The target is glr3835, a UPF0235 family protein from Gloeobacterales, and the sequence used may be one domain of it. The binder is an antibody Fv.

Target sequence: MRSPLPPMPDPEAFPPGAVSVDAGGITLTVWAQPRASCSEVVGWQQNAFKVRLAAPPVEGKANAECVALIAAFFGVPRRQVSLVQGQQGRHKKIRIEAPADLLLVALQKLS

Starting binder: VH: QVQLQESGPGLVKPSETLSLTCTVSGGSSRFVAWSWIRQPPGKGLEWIGYITFFGITFYNPSLRSRVTISVDTSKNQFSLKLSSVTAADTAVYYCARNPAEGEEDSYAFGIWGQGTMVTVSS VL: DIQMTQSPSSLSASVGDRVTITCQASQDISNALNWYQQKPGKAPKLLIYDADNLETGVPSRFSGSGSGTDFTFTISSLQPEDIATYYCQQDKRLPATFGLGTKVDIK

The site has a largely nonpolar face, formed by Val41 and the helical residues Ala68, Leu69, Ala72, Phe73, Phe74, Leu102 and Ala106. Beside it runs a loop, Gly75 to Gln80, carrying Arg78 and Arg79.

Heavy and light chain residues are marked H: and L: and numbered sequentially along each chain; target residues have no prefix. Each round modifies the reference, the best design so far. All structures and effects are computed, and none is experimentally confirmed.

## Round 1

H:T52S, H:S106T and L:R93K are conservative replacements. In CDR-H2, H:Thr52 hydrogen-bonds to the Phe73 backbone; H:Ser106 grazes Arg79, and L:Arg93 has no steady partner.

For predicted binding, the set is severely detrimental, and no reliable pose emerges. Serine keeps the hydroxyl, so threonine's methyl may matter, though three simultaneous changes leave this uncertain.

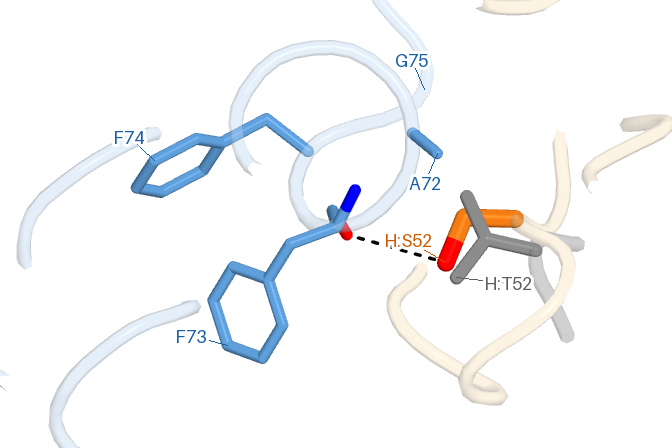
H:T52S near Phe73, with the old side chain gray, the new one orange and target residues blue. Only one of the repeated predictions is pictured each time, with dashes for its possible hydrogen bonds; the text counts only contacts that most of the models share.

## Round 2

This round combines H:Y50Q, H:F58L and L:R93S. H:Tyr50 hydrogen-bonds to the Phe74 and Gly75 backbone, H:Phe58 rests against Leu102, and L:Arg93 is free.

The variant roughly matches the reference in prediction and is not kept. H:Gln50 retains the Gly75 bond, H:Leu58 still meets Leu102, and L:Ser93 brushes Gln80. New links, from H:Arg64 to Asp101 and the L:Lys92 backbone to Gln80, may offset the lost Phe74 bond.

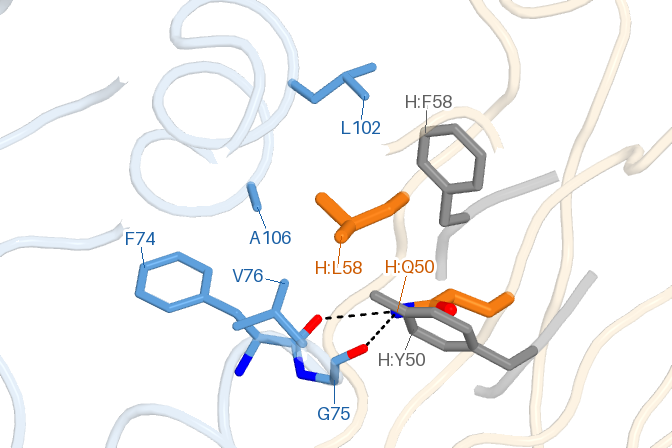
H:Y50Q and H:F58L with Phe74, Gly75 and Leu102.

## Round 3

Next come H:R30E, H:Y50T and H:I56L. In CDR-H1, H:Arg30 bonds to the Ser39 backbone. H:Tyr50 holds Phe74 and Gly75, while H:Ile56 lies against Phe73, Ala106 and Lys109.

With these in place, predicted engagement is far worse, and the pose is uncertain. Glutamate cannot donate a hydrogen bond as arginine does, and threonine may be too short to reach Gly75.

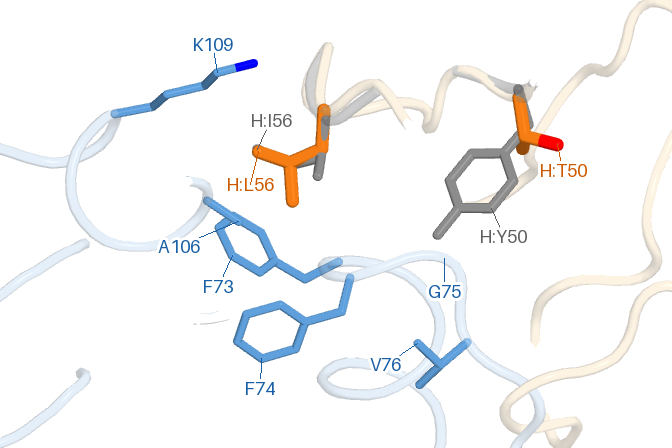
H:I56L and H:Y50T overlaid on the reference pose, near Phe73, Gly75 and Ala106.

## Round 4

H:F31V, H:T52M and H:F54M all face one helix. H:Phe31 covers Ala68, Leu69 and Ala72; H:Thr52 bonds to Phe73; H:Phe54 contacts Val41, Leu69, Ala72 and Phe73.

Grafting them onto the reference greatly loosens its predicted grip, leaving no dependable pose. Although the new side chains are hydrophobic, they probably cannot stand in for two broad rings and a hydroxyl.

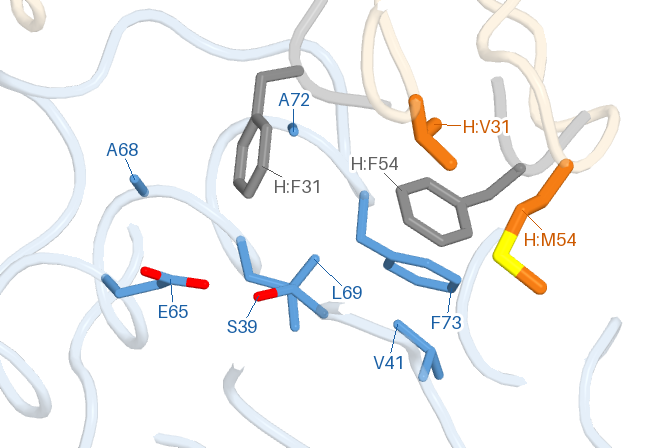
H:F54M and H:F31V overlaid on the reference pose, near Val41, Leu69 and Ala72.

## Round 5

H:F31Q, H:F54V and H:I56Q replace the two rings over Leu69 and Ala72 and the isoleucine beside Phe73.

This form is predicted to grip far less tightly and cannot be placed with confidence. Polar amides likely suit this nonpolar face poorly, and valine would cover little of it.

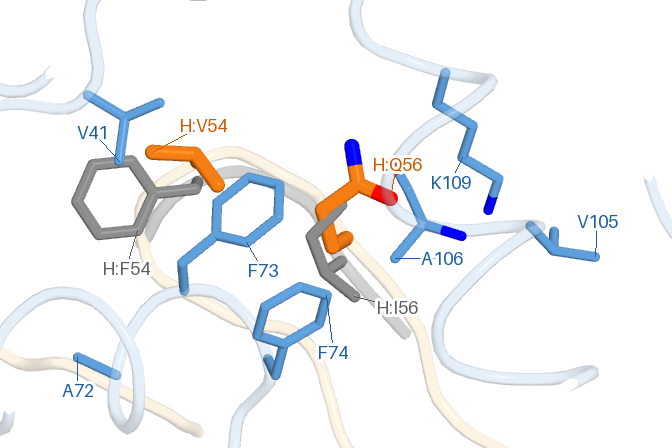
H:I56Q and H:F54V with Val41, Phe73 and Ala106.

## Round 6

The replacements are H:Y50R, H:T57H and H:Y107P. H:Tyr50 and, in CDR-H3, H:Tyr107 both bond to Gly75, and the latter also lies along Val76 and Pro77. H:Thr57 just reaches Lys109.

When they are introduced, predicted binding declines steeply and the pose becomes unreliable. Proline may distort CDR-H3, and arginine brings positive charge toward an already basic loop.

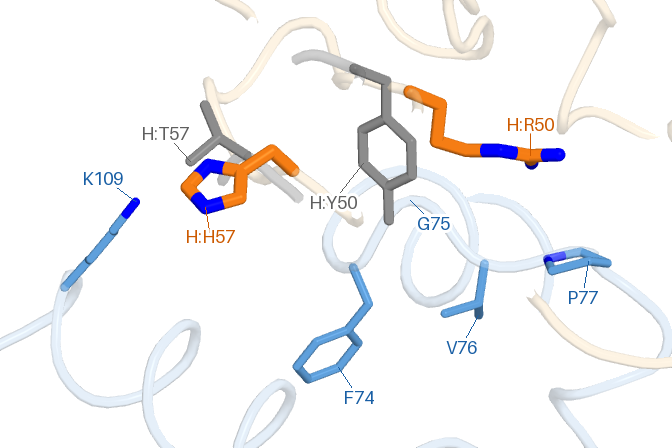
H:Y50R and H:T57H with Gly75, Val76 and Lys109.

## Round 7

H:Y50W, H:T52V and H:F58G alter the CDR-H2 residues that meet Gly75, Phe73 and Leu102, respectively.

In prediction the set is strongly detrimental, with no trustworthy pose. Valine mimics threonine's shape but lacks its hydroxyl, and glycine offers Leu102 no side chain; either loss could be responsible.

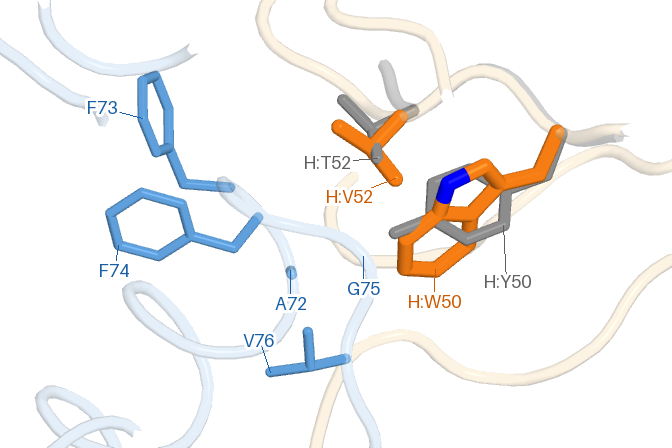
H:Y50W and H:T52V overlaid on the reference pose, near Phe73, Phe74 and Gly75.

## Round 8

This round joins H:F54W, H:I56V and L:D50Q. H:Phe54 and H:Ile56 both contact Phe73, and L:Asp50, in CDR-L2, forms a salt bridge with Arg79.

The variant is predicted to outperform the reference and takes its place. H:Trp54 keeps Val41, Leu69, Ala72 and Phe73, while H:Val56 exchanges Lys109 for Phe74. The salt bridge disappears, as does the contact of H:Phe31 with Ala72. A larger ring beside a smaller neighbor may fit the nonpolar face well enough to outweigh these losses.

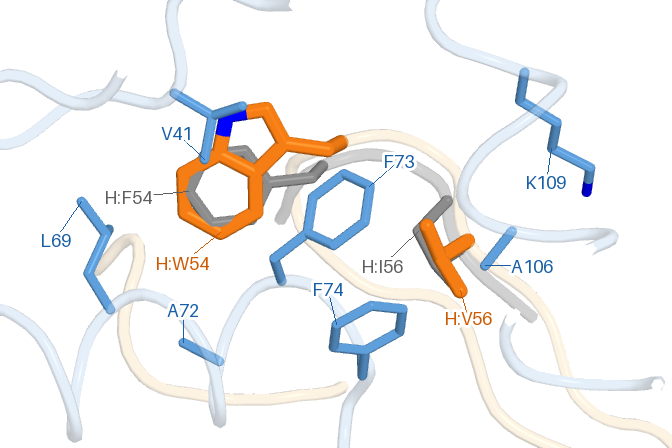
H:F54W and H:I56V with Val41, Leu69, Phe73 and Phe74.

## Round 9

H:R30Y, H:Y50A and H:Y107F replace three residues that bond to the target's backbone, the first at Ser39 and the others at Gly75.

With them in place, modelled engagement is far worse and the pose is unresolved. Removing both hydroxyls may leave the Gly75 backbone without a partner.

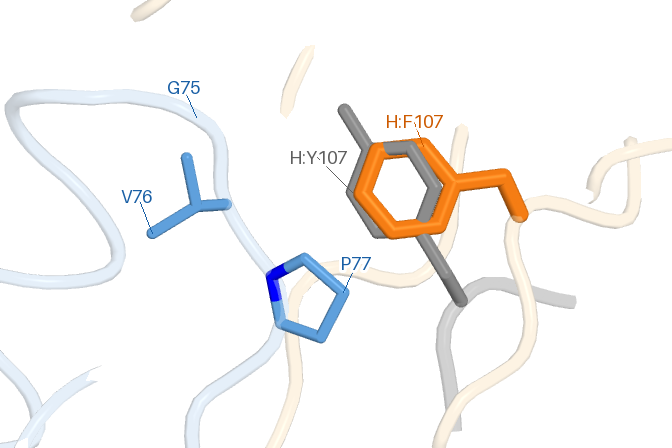
H:Y107F with Gly75, Val76 and Pro77.

## Round 10

The set is H:F31Y, H:T52N and H:Y107V. H:Phe31 now touches Ser39, Ala68 and Leu69, H:Thr52 both bonds to and rests on Phe73, and H:Tyr107 spans Gly75 to Pro77.

Adding it to the reference sharply weakens the predicted grip, and no convincing pose remains. Every replacement of H:Thr52 so far accompanies such a loss, suggesting a tight fit there, although none is tested alone.

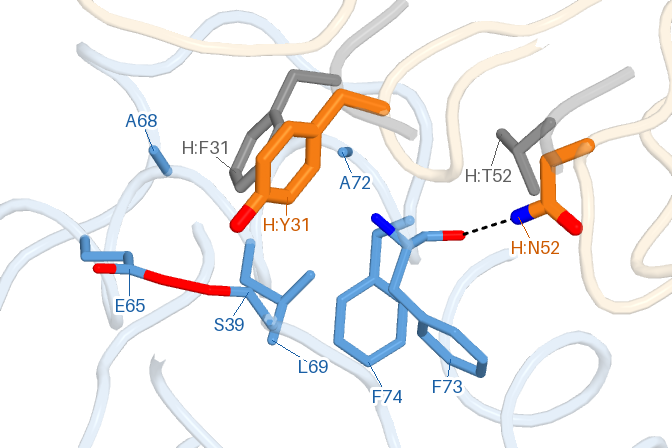
H:F31Y and H:T52N with Ala68, Leu69 and Phe73.

## Round 11

H:R30K, H:Y50W and H:F58L change the partners of Ser39, Gly75 and Leu102.

This form is expected to grip less tightly. Lysine and leucine preserve the old contacts, and H:Phe31 shifts from Ser39 to Ala72. H:Trp50 bonds to Gly75 but not Phe74. Glutamine gave up that same bond in round 2 without a net cost, so the contacts do not fully explain the decline.

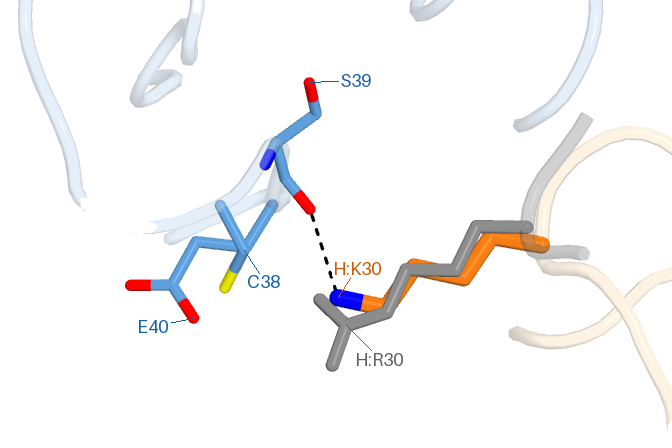
H:R30K with Cys38, Ser39 and Glu40.

## Round 12

H:A33V and H:Y107L are combined with the reversion L:Q50D. Neither H:Ala33 nor L:Gln50 has a steady contact, while H:Tyr107 bonds to Gly75 and covers Val76 and Pro77.

When these are introduced, predicted binding improves, and the variant becomes the reference. H:Val33 reaches Gly75, H:Leu107 keeps Val76 and Pro77, L:Asp50 again pairs with Arg79, and H:Phe31 regains Ala72. The added packing and restored charge pair plausibly outweigh the lost hydrogen bond.

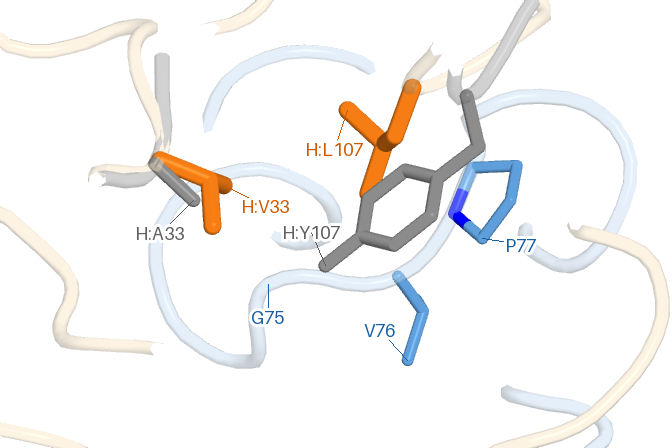
H:Y107L and H:A33V with Gly75, Val76 and Pro77.

## Round 13

Next are H:F31Y, H:V56Y and H:D105I. H:Phe31 spans Ser39 and the helix, H:Val56 contacts Phe73, Phe74 and Ala106, and H:Asp105 lies against Arg79, bonding through its own backbone.

The predicted effect is highly detrimental, with no secure pose. Tyrosine may crowd the space that valine fills, and isoleucine removes a negative charge beside the target's arginines.

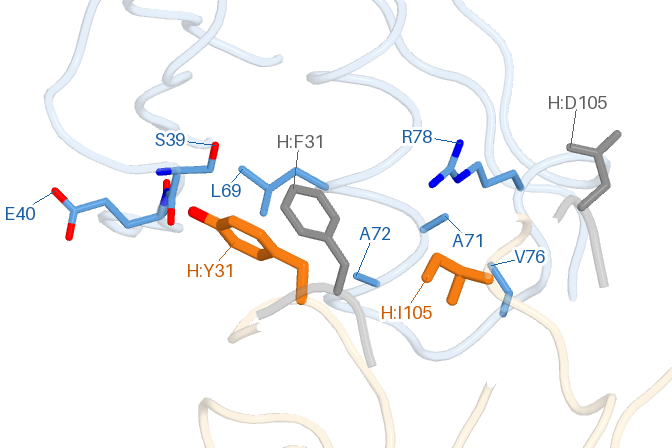
H:F31Y and H:D105I overlaid on the reference pose, near Leu69, Ala72 and Arg78.

## Round 14

This round makes H:W54V, H:G102Y and L:A32Q. H:Trp54 covers the patch from Val41 to Phe73, the H:Gly102 backbone bonds to Arg78, and L:Ala32 skims Arg79.

The variant is predicted to fall far short of the reference, and its placement is doubtful. As in round 5, valine probably leaves the patch underfilled; losing glycine may also strain CDR-H3.

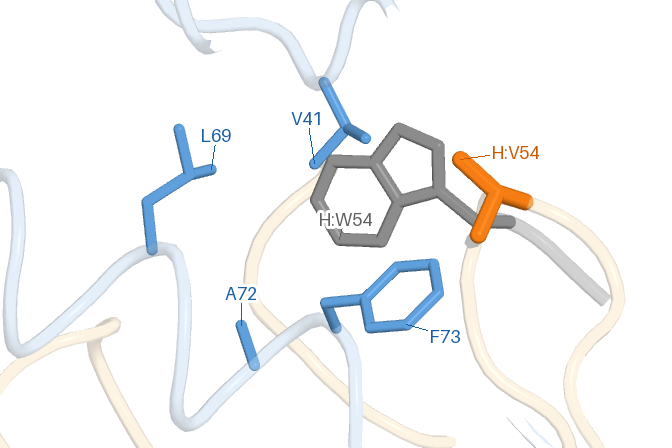
H:W54V overlaid on the reference pose, near Val41, Leu69, Ala72 and Phe73.

## Round 15

H:Y50Q returns, with H:L107S and L:L94Y. H:Tyr50 bonds to Phe74 and Gly75, H:Leu107 touches Val76 and Pro77, and L:Leu94, in CDR-L3, has no steady partner.

With these in place, predicted engagement is better, and all three are carried forward. H:Gln50 and L:Tyr94 both bond to the Gly75 backbone, and H:Ser107 retains Pro77. H:Phe58 gains Val76, while H:Asp105 forms a salt bridge with Arg78. The two smaller side chains may let the target's loop settle among these new partners.

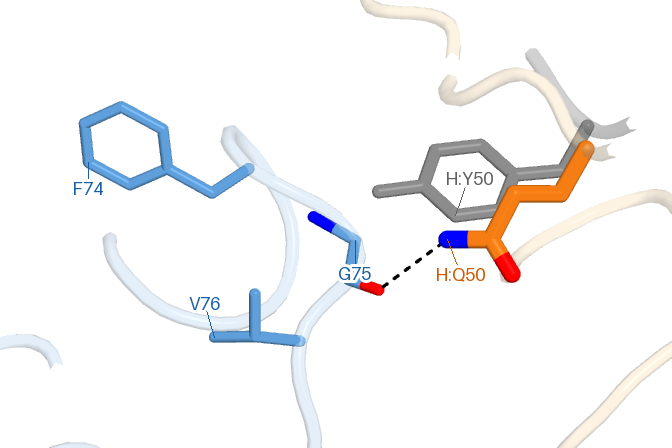
H:Y50Q with Phe74, Gly75 and Val76.

## Round 16

The replacements are H:R30H, H:F31S and H:V56I. H:Arg30 bonds to Ser39, H:Phe31 covers Ser39, Ala68, Leu69 and Ala72, and H:Val56 meets Phe73, Phe74 and Ala106.

Grafting them in loosens the modelled grip. H:Ile56 adds Lys109, but H:His30 and H:Ser31 merely graze Ala72. The loss of CDR-H1's hold is the likely cause.

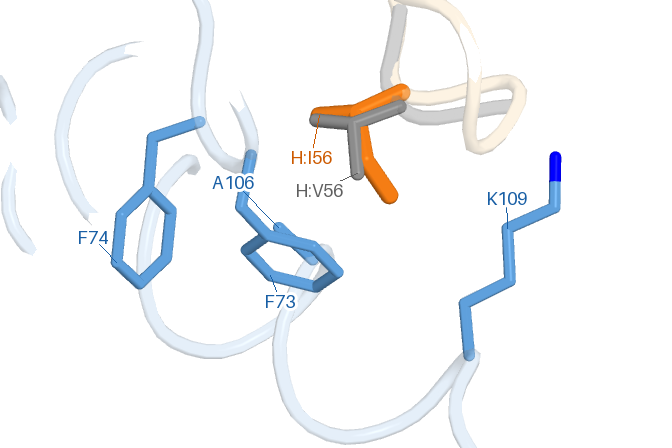
H:V56I with Phe73, Phe74, Ala106 and Lys109.

## Round 17

H:R30K, H:F58Q and L:Y94Q replace the residue bonding to Ser39, the ring against Val76 and Leu102, and one partner of Gly75.

This form is predicted to grip about as tightly, and the reference stays. H:Lys30 keeps the Ser39 bond and H:Phe31 gains Glu65, while both glutamines make only glancing contacts. Neither replaced ring therefore appears essential.

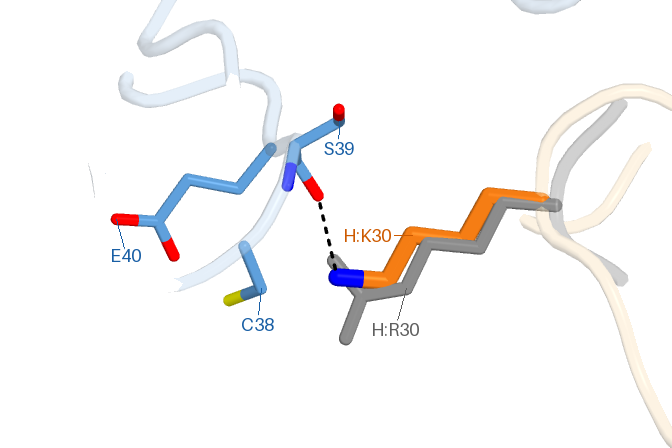
H:R30K with Ser39 and its neighbors Cys38 and Glu40.

## The resulting design

The best design comes from round 15. It carries H:A33V, H:Y50Q, H:F54W, H:I56V, H:Y107S and L:L94Y, and is predicted to bind far better than the start, with a confidently modelled interface.

Final binder: VH: QVQLQESGPGLVKPSETLSLTCTVSGGSSRFVVWSWIRQPPGKGLEWIGQITFWGVTFYNPSLRSRVTISVDTSKNQFSLKLSSVTAADTAVYYCARNPAEGEEDSSAFGIWGQGTMVTVSS VL: DIQMTQSPSSLSASVGDRVTITCQASQDISNALNWYQQKPGKAPKLLIYDADNLETGVPSRFSGSGSGTDFTFTISSLQPEDIATYYCQQDKRYPATFGLGTKVDIK

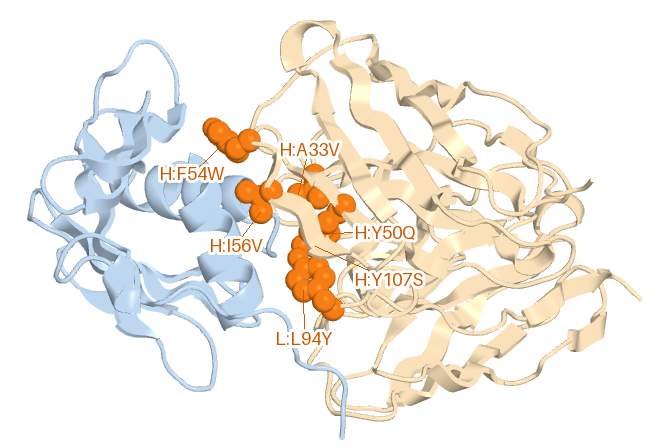
The final complex, with the target pale blue, the binder pale orange and side chains that differ from the start as orange spheres.

Because replacements always came in groups, preferences at single positions are inferences. On the nonpolar face, the predictions favor phenylalanine at H:31, a large aromatic at H:54, threonine at H:52 for the Phe73 backbone, and valine or isoleucine at H:56.

For exposed backbone they favor hydrogen-bond donors: arginine or lysine at H:30 for Ser39, and glutamine or tyrosine at H:50 for Gly75, which H:Val33 and L:Tyr94 also contact. The target's arginines suit aspartates, with H:105 facing Arg78 and L:50 and L:91 facing Arg79. Positions H:58, H:107 and L:94 appear more forgiving.

The predictions argue against removing the rings at H:31 or H:54, adding a hydroxyl at H:31, replacing H:Thr52, shortening H:50 to alanine or threonine, and placing polar or bulky side chains at H:56.